The target was a bacterial FAD-binding PCMH-type domain-containing protein.

Target sequence: MKPAVFDYLAGDSLADAKAALSAGVKPMAGNQSLGPMLNLRLARPGRLVDIAMLPELRAVAETATGLRLGAAITHAEIEDGEAPDPTGGWLREAAAGIAYRAVRNRGTLGGSLAHADPAADWAIVMTGLNATAIIDGPAGRREIAMADFITGPFATALGEGDLLVAIEVPKPGPDARWGYWKFCRQIGEFAKASATVLVDPAKHVNRCVLGALGRQPLVLAESQAVIEGRLSPRDAVAQALPGWPPEALALHATALERALAQANGE

Starting nanobody sequence: QVKLEESGGGLVQAGGSLRLSCAASGSIDSNFLIGWFRQAPGKEREFVADISLNDGSTYYADSVKGRFTIYRDNYKNTVYLQMNSLKPEDTAVYYCNAANILSGIQYWGQGTQVTVSS

This is the structural model for those sequences.
Amino acid sequence: MKPAVFDYLAGDSLADAKAALSAGVKPMAGNQSLGPMLNLRLARPGRLVDIAMLPELRAVAETATGLRLGAAITHAEIEDGEAPDPTGGWLREAAAGIAYRAVRNRGTLGGSLAHADPAADWAIVMTGLNATAIIDGPAGRREIAMADFITGPFATALGEGDLLVAIEVPKPGPDARWGYWKFCRQIGEFAKASATVLVDPAKHVNRCVLGALGRQPLVLAESQAVIEGRLSPRDAVAQALPGWPPEALALHATALERALAQANGE
Amino acid sequence: QVKLEESGGGLVQAGGSLRLSCAASGSIDSNFLIGWFRQAPGKEREFVADISLNDGSTYYADSVKGRFTIYRDNYKNTVYLQMNSLKPEDTAVYYCNAANILSGIQYWGQGTQVTVSS
């Protein structure tokens, strides 16, 4: 089917998109919604703003500390290397693990994060990389750490009239290491358990994150002890998830073990 | 969540036809692709066809183009796979799949057996 280009306000700027949203025009981004559902029907007085066509939301820009990726960049564009990957392949690897190719051709980085499904890949990956969400709303632009952007299952810091415009990913130091592991019953299923590990010696970063918890990703307070081998993944997970069933604890602990192994080149 | 209920599998002679049905329920909306994968014994699960709940666009694996047609019932969240000119190579367990375009999360049915005898 054809690309989704519909009637929208004159001008191709974010300011025009924000004005349309405040007037009740629904956003769309290649079937991605940042709040209200995207709708291609000709409903009265249905108008859509196609934010996927906004240059600002498709832009890639270097920053002082990393790379800012426009929210409308697709999973396939990251997977194919059409969007730069400041991590040297980690984002590309994560994108390639999302669903199957037809989904990756249409799904966007911003749409996935704004949807905030607890089992989704980008939520835990971007939390693990300590990425920053760039939000532009009625009160102006603001930046929020990814760990604070996702506030619960299917819930974010986005308010009415807000747009998630970009994600800023810190550039890893020269000796940085990363692992990401998820358990699914079938290829492309949502994760039953997932974990990321980031070790960046030049920046003194030691970060372990658990995902697929039915809530926002959980950054482990004892990340450094886990990475340094002073606290086992099994014990760290048991401490972080009190009262969870033993089978779930074991699966999350194994995910963390495997993410650690990946980060260590094993 | 999303639940998928498959039906319509069975035994058919080569050259025959079958129609598979997948009824989707739960937290499903226009952000989903619904489709079919299949897995023959000893082989990897492979994509067959899907349809977008947003715009009705379809996509087919090369091995089934021209023989299979995927379509939806607009009044129910039910997707059908019409399989014509069936070959023994089409013998597999067929799984319904629902994929959320926003999150990339997928849901799977239990599978239905299709057996094509020569």

Every structure and every effect on binding described here came from a computational prediction, and none was measured.

## Mutant 1: N100S

The N100S change in CDR3 of the nanobody was favored by the calculation over the starting design. (Residues are numbered sequentially along each chain, without an antibody numbering scheme.) The binder's Asn100 had formed a hydrogen bond with His115, in a helix of the target, whereas the shorter serine only grazed the target's Val103. Two framework contacts also disappeared: the hydrogen bond from the binder's Arg45 to the target's Gln186, and the packing of the binder's Trp108 against the target's Glu189.

A list of lost contacts does not explain a gain. Possibly the smaller side chain let CDR3 settle more comfortably against the target. N100S was kept, and this mutant became the best design so far.

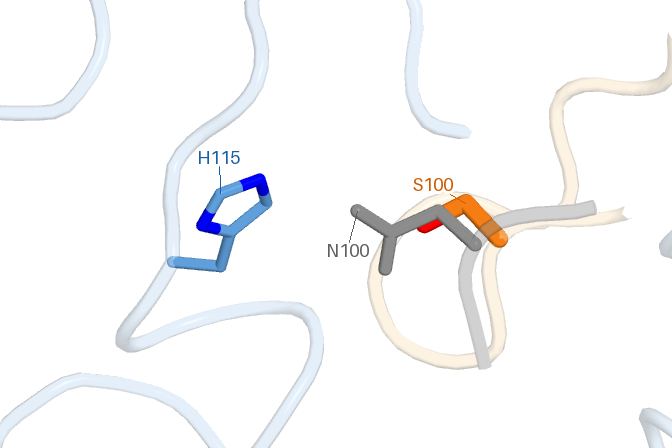
The N100S change near the target's His115, with the old side chain in gray, the new one in orange and target residues in blue. Each close-up shows one of several predicted models, with close polar atoms joined by dashes; some don't hold up in repeat predictions, and the text doesn't count them.

## Mutant 2: D55L

Placing D55L in CDR2 was predicted to destabilize the complex relative to the best design so far. The binder's Asp55 had rested against the target's Asn31 and made a hydrogen bond to it. Leucine found no consistent partner on the target, and the binder shifted its position. Although leucine is close to aspartate in size and branching, it has no polar atoms with which to engage an amide, which may account for the loss. Asp55 was retained.

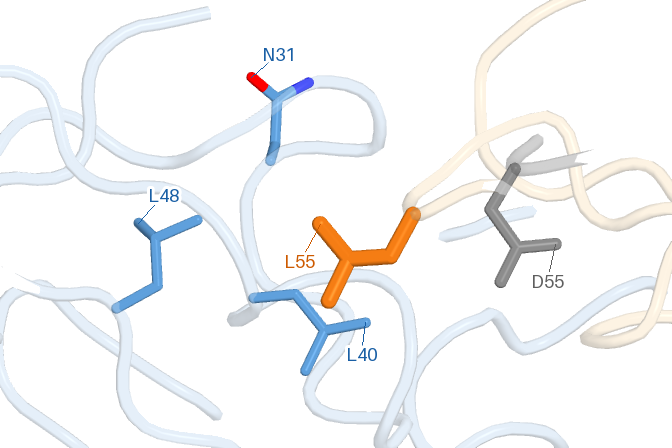
The D55L change, shown with the target's Asn31, Leu40 and Leu48.

## Mutant 3: I105R

With I105R, in CDR3, the nanobody came out ahead in the prediction. The binder's Ile105 had lain against Phe190, in a loop of the target. Arginine preserved that contact and also reached Asp117, in another target loop, where it both packed and formed a salt bridge.

Arginine is well suited to a site that has an aromatic ring near an acid. Its hydrocarbon stem and flat guanidinium group can lie against the ring, while its positive charge pairs with the carboxylate. The gain probably came from adding the ion pair without giving up the existing packing. The best design so far now carried N100S+I105R.

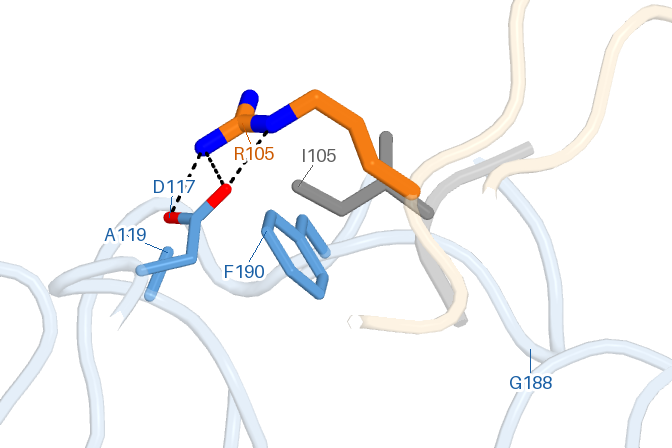
The I105R change, shown with the target's Asp117, Ala119, Gly188 and Phe190.

## Mutant 4: D55F

The CDR2 change D55F was disfavored by the calculation. In the model of the best design so far, the binder's Asp55 made only a glancing contact with the target's Gln32, so its earlier hydrogen bond to Asn31 was not a fixed feature. The new phenylalanine packed against the target's Phe6, yet this aromatic pairing brought no net benefit.

Both hydrophobic replacements had thus fallen behind aspartate. The inference was that this position, beside the target's Asn31 and Gln32, was better served by a polar side chain, even a loosely engaged one. The change was dropped.

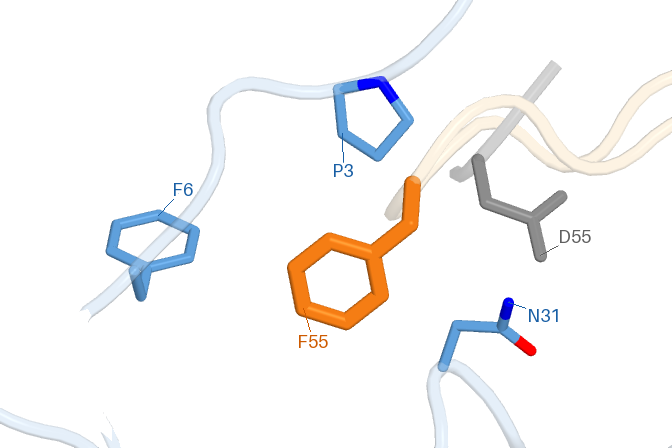
The D55F change, shown with the target's Pro3, Phe6 and Asn31.

## Mutant 5: R105Y

By the model, the R105Y mutant was less likely to bind than the best design so far. Tyrosine at this CDR3 position still lay against the target's Phe190, but it lost both the packing and the salt bridge that arginine had made with the target's Asp117.

Isoleucine, arginine and tyrosine had all contacted Phe190, and only arginine could offer Asp117 an opposite charge. The comparison strengthened the view that the ion pair was what set arginine apart. Arg105 stayed in the binder.

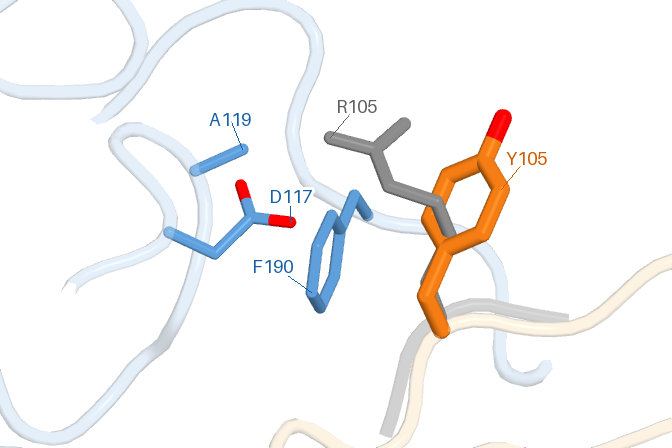
The R105Y change, shown with the target's Asp117, Ala119 and Phe190.

## Mutant 6: T58W

T58W, in CDR2, left the prediction essentially unchanged. The binder's Thr58 had only brushed the target's Arg106, and tryptophan did no more. An indole ring can stack favorably on an arginine, but only when the backbone directs it there. That so large a side chain made so little difference suggested that it pointed mostly away from the interface. Threonine was kept.

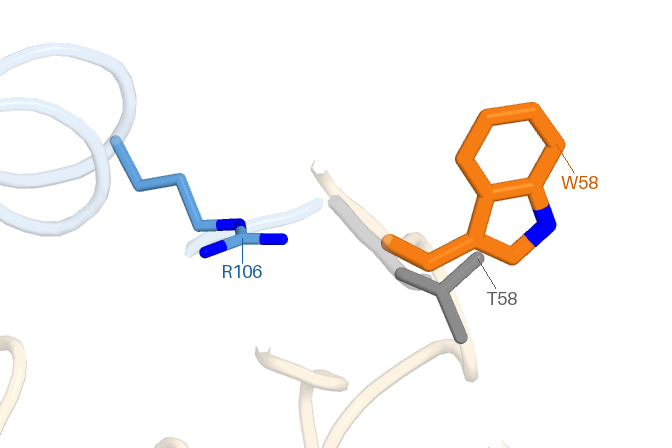
The T58W change, shown with the target's Arg106.

## Mutant 7: L33W

The CDR1 change L33W proved far inferior by the score. The binder's Leu33 had been in contact with Val103 and Arg106, both in a helical stretch of the target. With tryptophan in its place, the model could no longer position the nanobody reliably, so no new contacts could be assigned. The likeliest reading was that the rigid double ring did not fit in the space against the helix. The change was discarded.

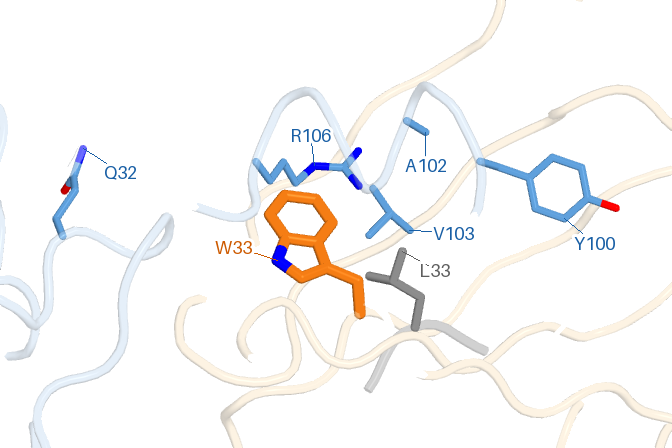
The L33W change, shown with the target's Gln32, Tyr100, Ala102, Val103 and Arg106.

## Mutant 8: S100R

S100R, in CDR3, was predicted to destabilize the complex substantially. Where the binder's Ser100 had lightly touched the target's Val103, arginine extended to lie against the target's His115. At the same time, the binder's Ser103 lost its contact with the target's Asp117.

Asparagine and arginine at binder position 100 had each reached His115, and each had fared worse than serine. Contact with the histidine from this position was apparently worth less than compactness, perhaps because a longer side chain displaced the rest of the loop. Ser100 remained.

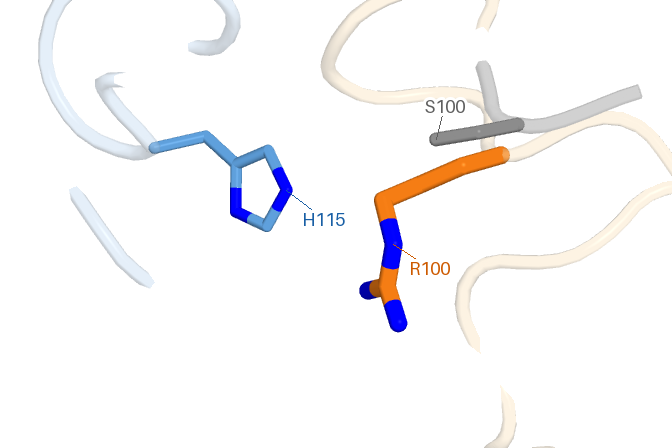
The S100R change, shown with the target's His115.

## Mutant 9: G104L

The calculation strongly disfavored G104L, in CDR3. The binder's Gly104 had sat close to the target's Ile98, Ala99, Val103 and Gly188, touching each only lightly. The leucine mutant gave no dependable binding arrangement.

Faint contacts around a glycine can look like an empty hydrophobic pocket, but they can equally mean that the backbone has come so near the target that no side chain will fit. Glycine also permits backbone angles that are costly for other residues. Either effect could have been at work, and Gly104 was left in place.

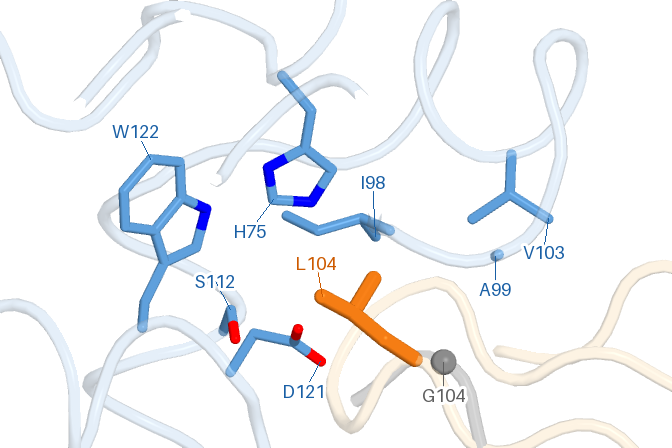
The G104L change, shown with target residues including Ile98, Ala99, Val103 and Ser112.

## Mutant 10: N54Q

The N54Q mutant finished about level with the best design so far. In CDR2, the binder's Asn54 had skimmed the target's Gln32, and glutamine skimmed both Gln32 and Ser33. The change kept the amide and lengthened its tether by one methylene group, which seemed to matter little at the edge of the interface. It was not carried forward.

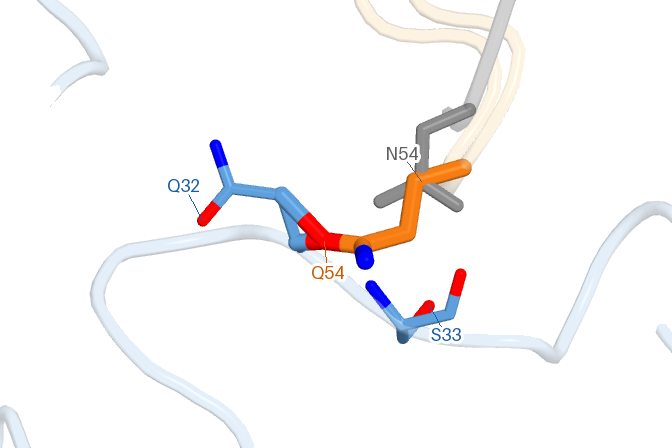
The N54Q change, shown with the target's Gln32 and Ser33.

## Mutant 11: L33A

L33A, in CDR1, came out far ahead in the prediction. Alanine gave up the packing of leucine against the target's Val103 and Arg106, making only slight contact with the target's Tyr100 and Arg106. Meanwhile the binder's Ser52, in CDR2, came to rest against that same arginine.

The three residues tried at binder position 33 fell in order of size, with alanine best and tryptophan worst. This suggested that leucine, despite its contacts, had been an obstruction, and that trimming it allowed CDR2 to close around the target's Arg106. The best design so far became L33A+N100S+I105R.

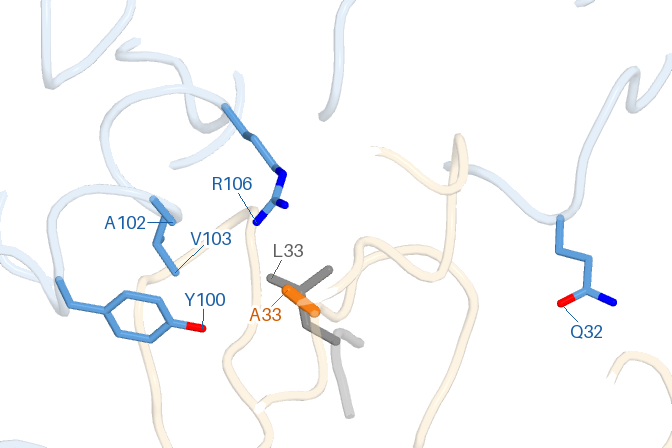
The L33A change, shown with the target's Gln32, Tyr100, Ala102, Val103 and Arg106.

## Mutant 12: S30N

The calculation was largely indifferent to S30N, in CDR1. Neither the binder's Ser30 nor the asparagine that replaced it held a lasting contact with the target. One small polar residue was exchanged for another at a position that probably faced solvent, and serine was retained.

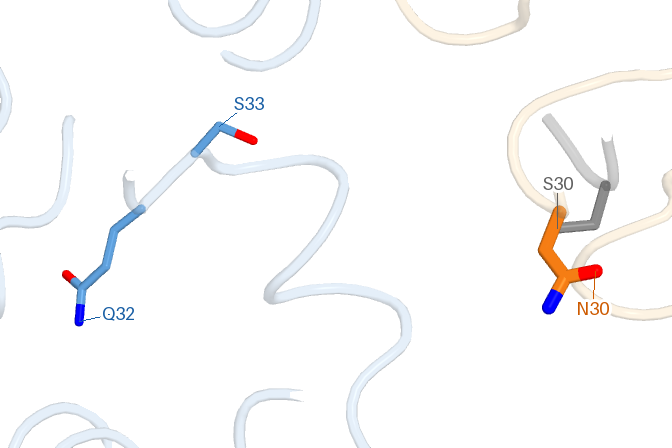
The S30N change, shown with the target's Gln32 and Ser33.

## Mutant 13: D50N

D50N, in CDR2, made the nanobody much less likely to bind, by the model. The binder's Asp50 had packed against the target's Tyr100, made a hydrogen bond to it, and formed a salt bridge with the target's Arg106. Asparagine made hydrogen bonds to both residues but lost the salt bridge and the packing. The binder's Asn97 also gained a hydrogen bond and packing with the target's Tyr100, which did not compensate.

Because aspartate and asparagine have nearly the same shape, the result pointed to charge. An arginine enclosed in an interface loses its surrounding water, and a neutral amide repays that cost less well than a carboxylate does. Asp50 was kept.

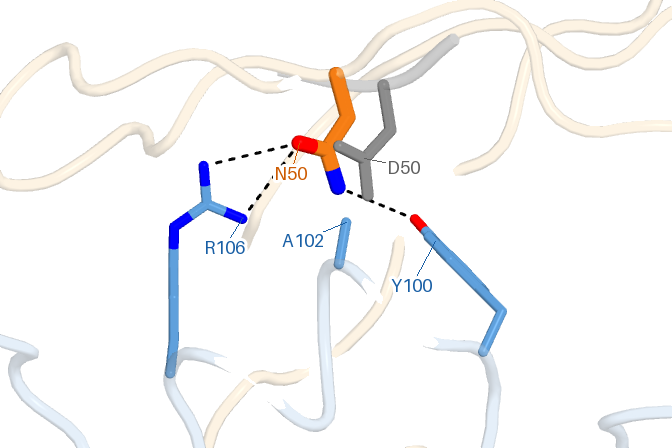
The D50N change, shown with the target's Tyr100, Ala102 and Arg106.

## Mutant 14: G104D

With G104D in CDR3, the design fell far behind in the prediction. The binder's Gly104 had lightly touched the target's Ala99 and Val103. Aspartate made similarly faint contacts with the target's Ile98 and Ala99, nonpolar neighbors that offered nothing to its charge.

Since leucine had also been strongly disfavored, polarity alone was an unlikely explanation. A lack of room, or a need for the flexibility of glycine, fitted both results. The change was rejected.

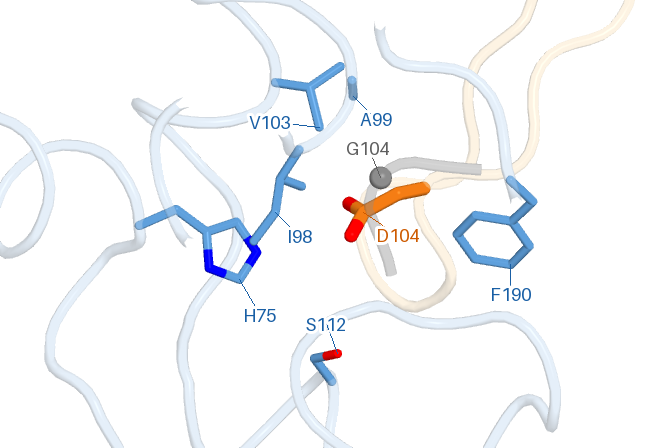
The G104D change, shown with target residues including Ile98, Ala99, Val103 and Phe190.

## Mutant 15: Y59D

The Y59D mutant was inferior by the score to the best design so far. From CDR2, the binder's Tyr59 had covered Ala102, Asn105 and Arg106 on the target's helix, whereas aspartate reached only Ala102. Although the target's arginine lay nearby, the new acid formed no salt bridge with it. The broad face of the ring was probably more useful here than an unpaired charge, and Tyr59 stayed.

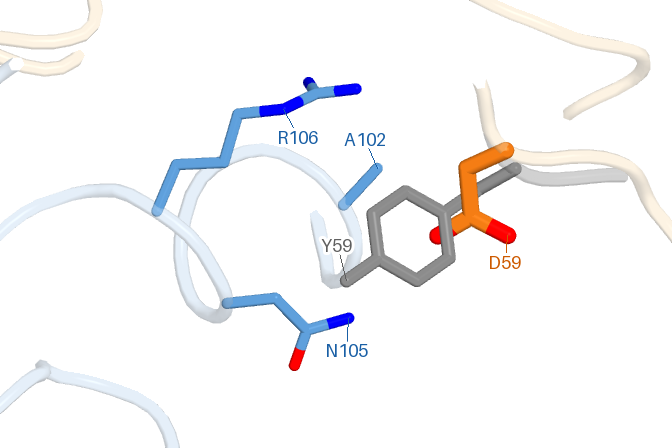
The Y59D change, shown with the target's Ala102, Asn105 and Arg106.

## Mutant 16: S30T

S30T, in CDR1, was predicted neither to stabilize nor to destabilize the complex appreciably. Threonine, like serine, had no persistent contact with the target. Two hydrogen bonds appeared elsewhere, one from the binder's Asn54 to the backbone of the target's Asn31 and one from the binder's Asp55 to the target's Gln32. These peripheral bonds brought no clear advantage, and the change was not adopted.

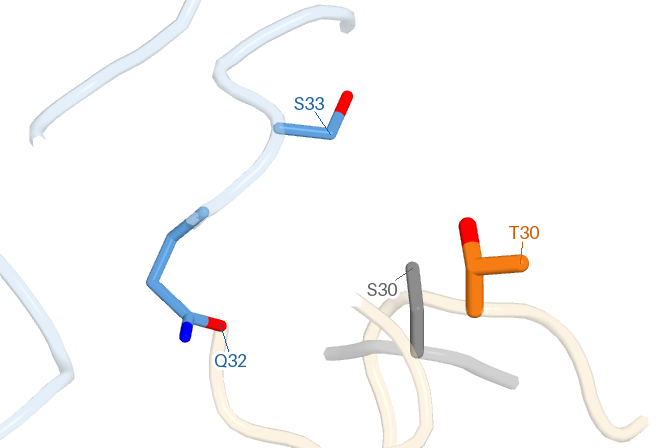
The S30T change, shown with the target's Gln32 and Ser33.

## What the predictions favored

The best design overall was L33A+N100S+I105R. It came out far ahead of the starting nanobody in the prediction, and its interface was modelled with confidence.

Final nanobody sequence: QVKLEESGGGLVQAGGSLRLSCAASGSIDSNFAIGWFRQAPGKEREFVADISLNDGSTYYADSVKGRFTIYRDNYKNTVYLQMNSLKPEDTAVYYCNAASILSGRQYWGQGTQVTVSS

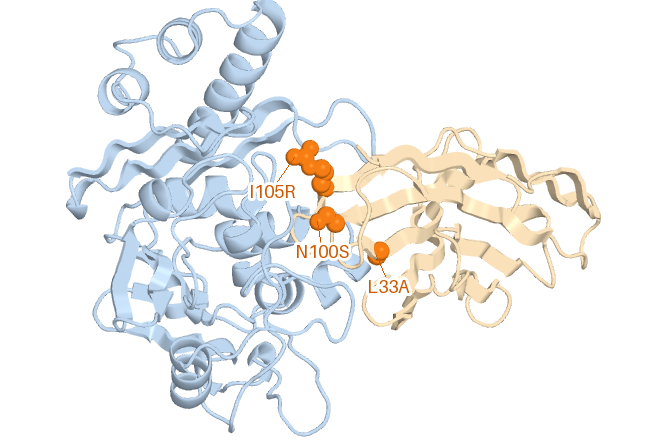
The whole final complex, with the target in pale blue, the binder in pale orange and the side chains that differ from the start as orange spheres.

The modelled interface centered on the target's Tyr100 and Arg106. Tyr100 was surrounded by the binder's framework residues Phe37 and Phe47, together with its Asp50, Ala99 and Gln106. Arg106 was held by a salt bridge from the binder's Asp50, hydrogen bonds from its Ser57, and packing from its Ser52, Tyr59 and Ile101. CDR3 extended the interface by laying Leu102 against the target's His115 and Ser103 against the target's Asp117. Of these binder residues, only Asp50 and Tyr59 were tested by substitution.

The predictions favored two complementary charges on the binder: an aspartate at position 50 for the target's Arg106, and an arginine at position 105 to pair with the target's Asp117 while lying against Phe190. They preferred tyrosine to aspartate at position 59, over the target's helix, and aspartate to hydrophobic residues at position 55. They also favored small residues where the binder approached the target's Val103, namely alanine at 33, serine at 100 and glycine at 104. The changes tried at binder positions 30, 54 and 58 made little difference. What the predictions argued against most strongly was neutralizing Asp50 or adding bulk at positions 33, 100 and 104.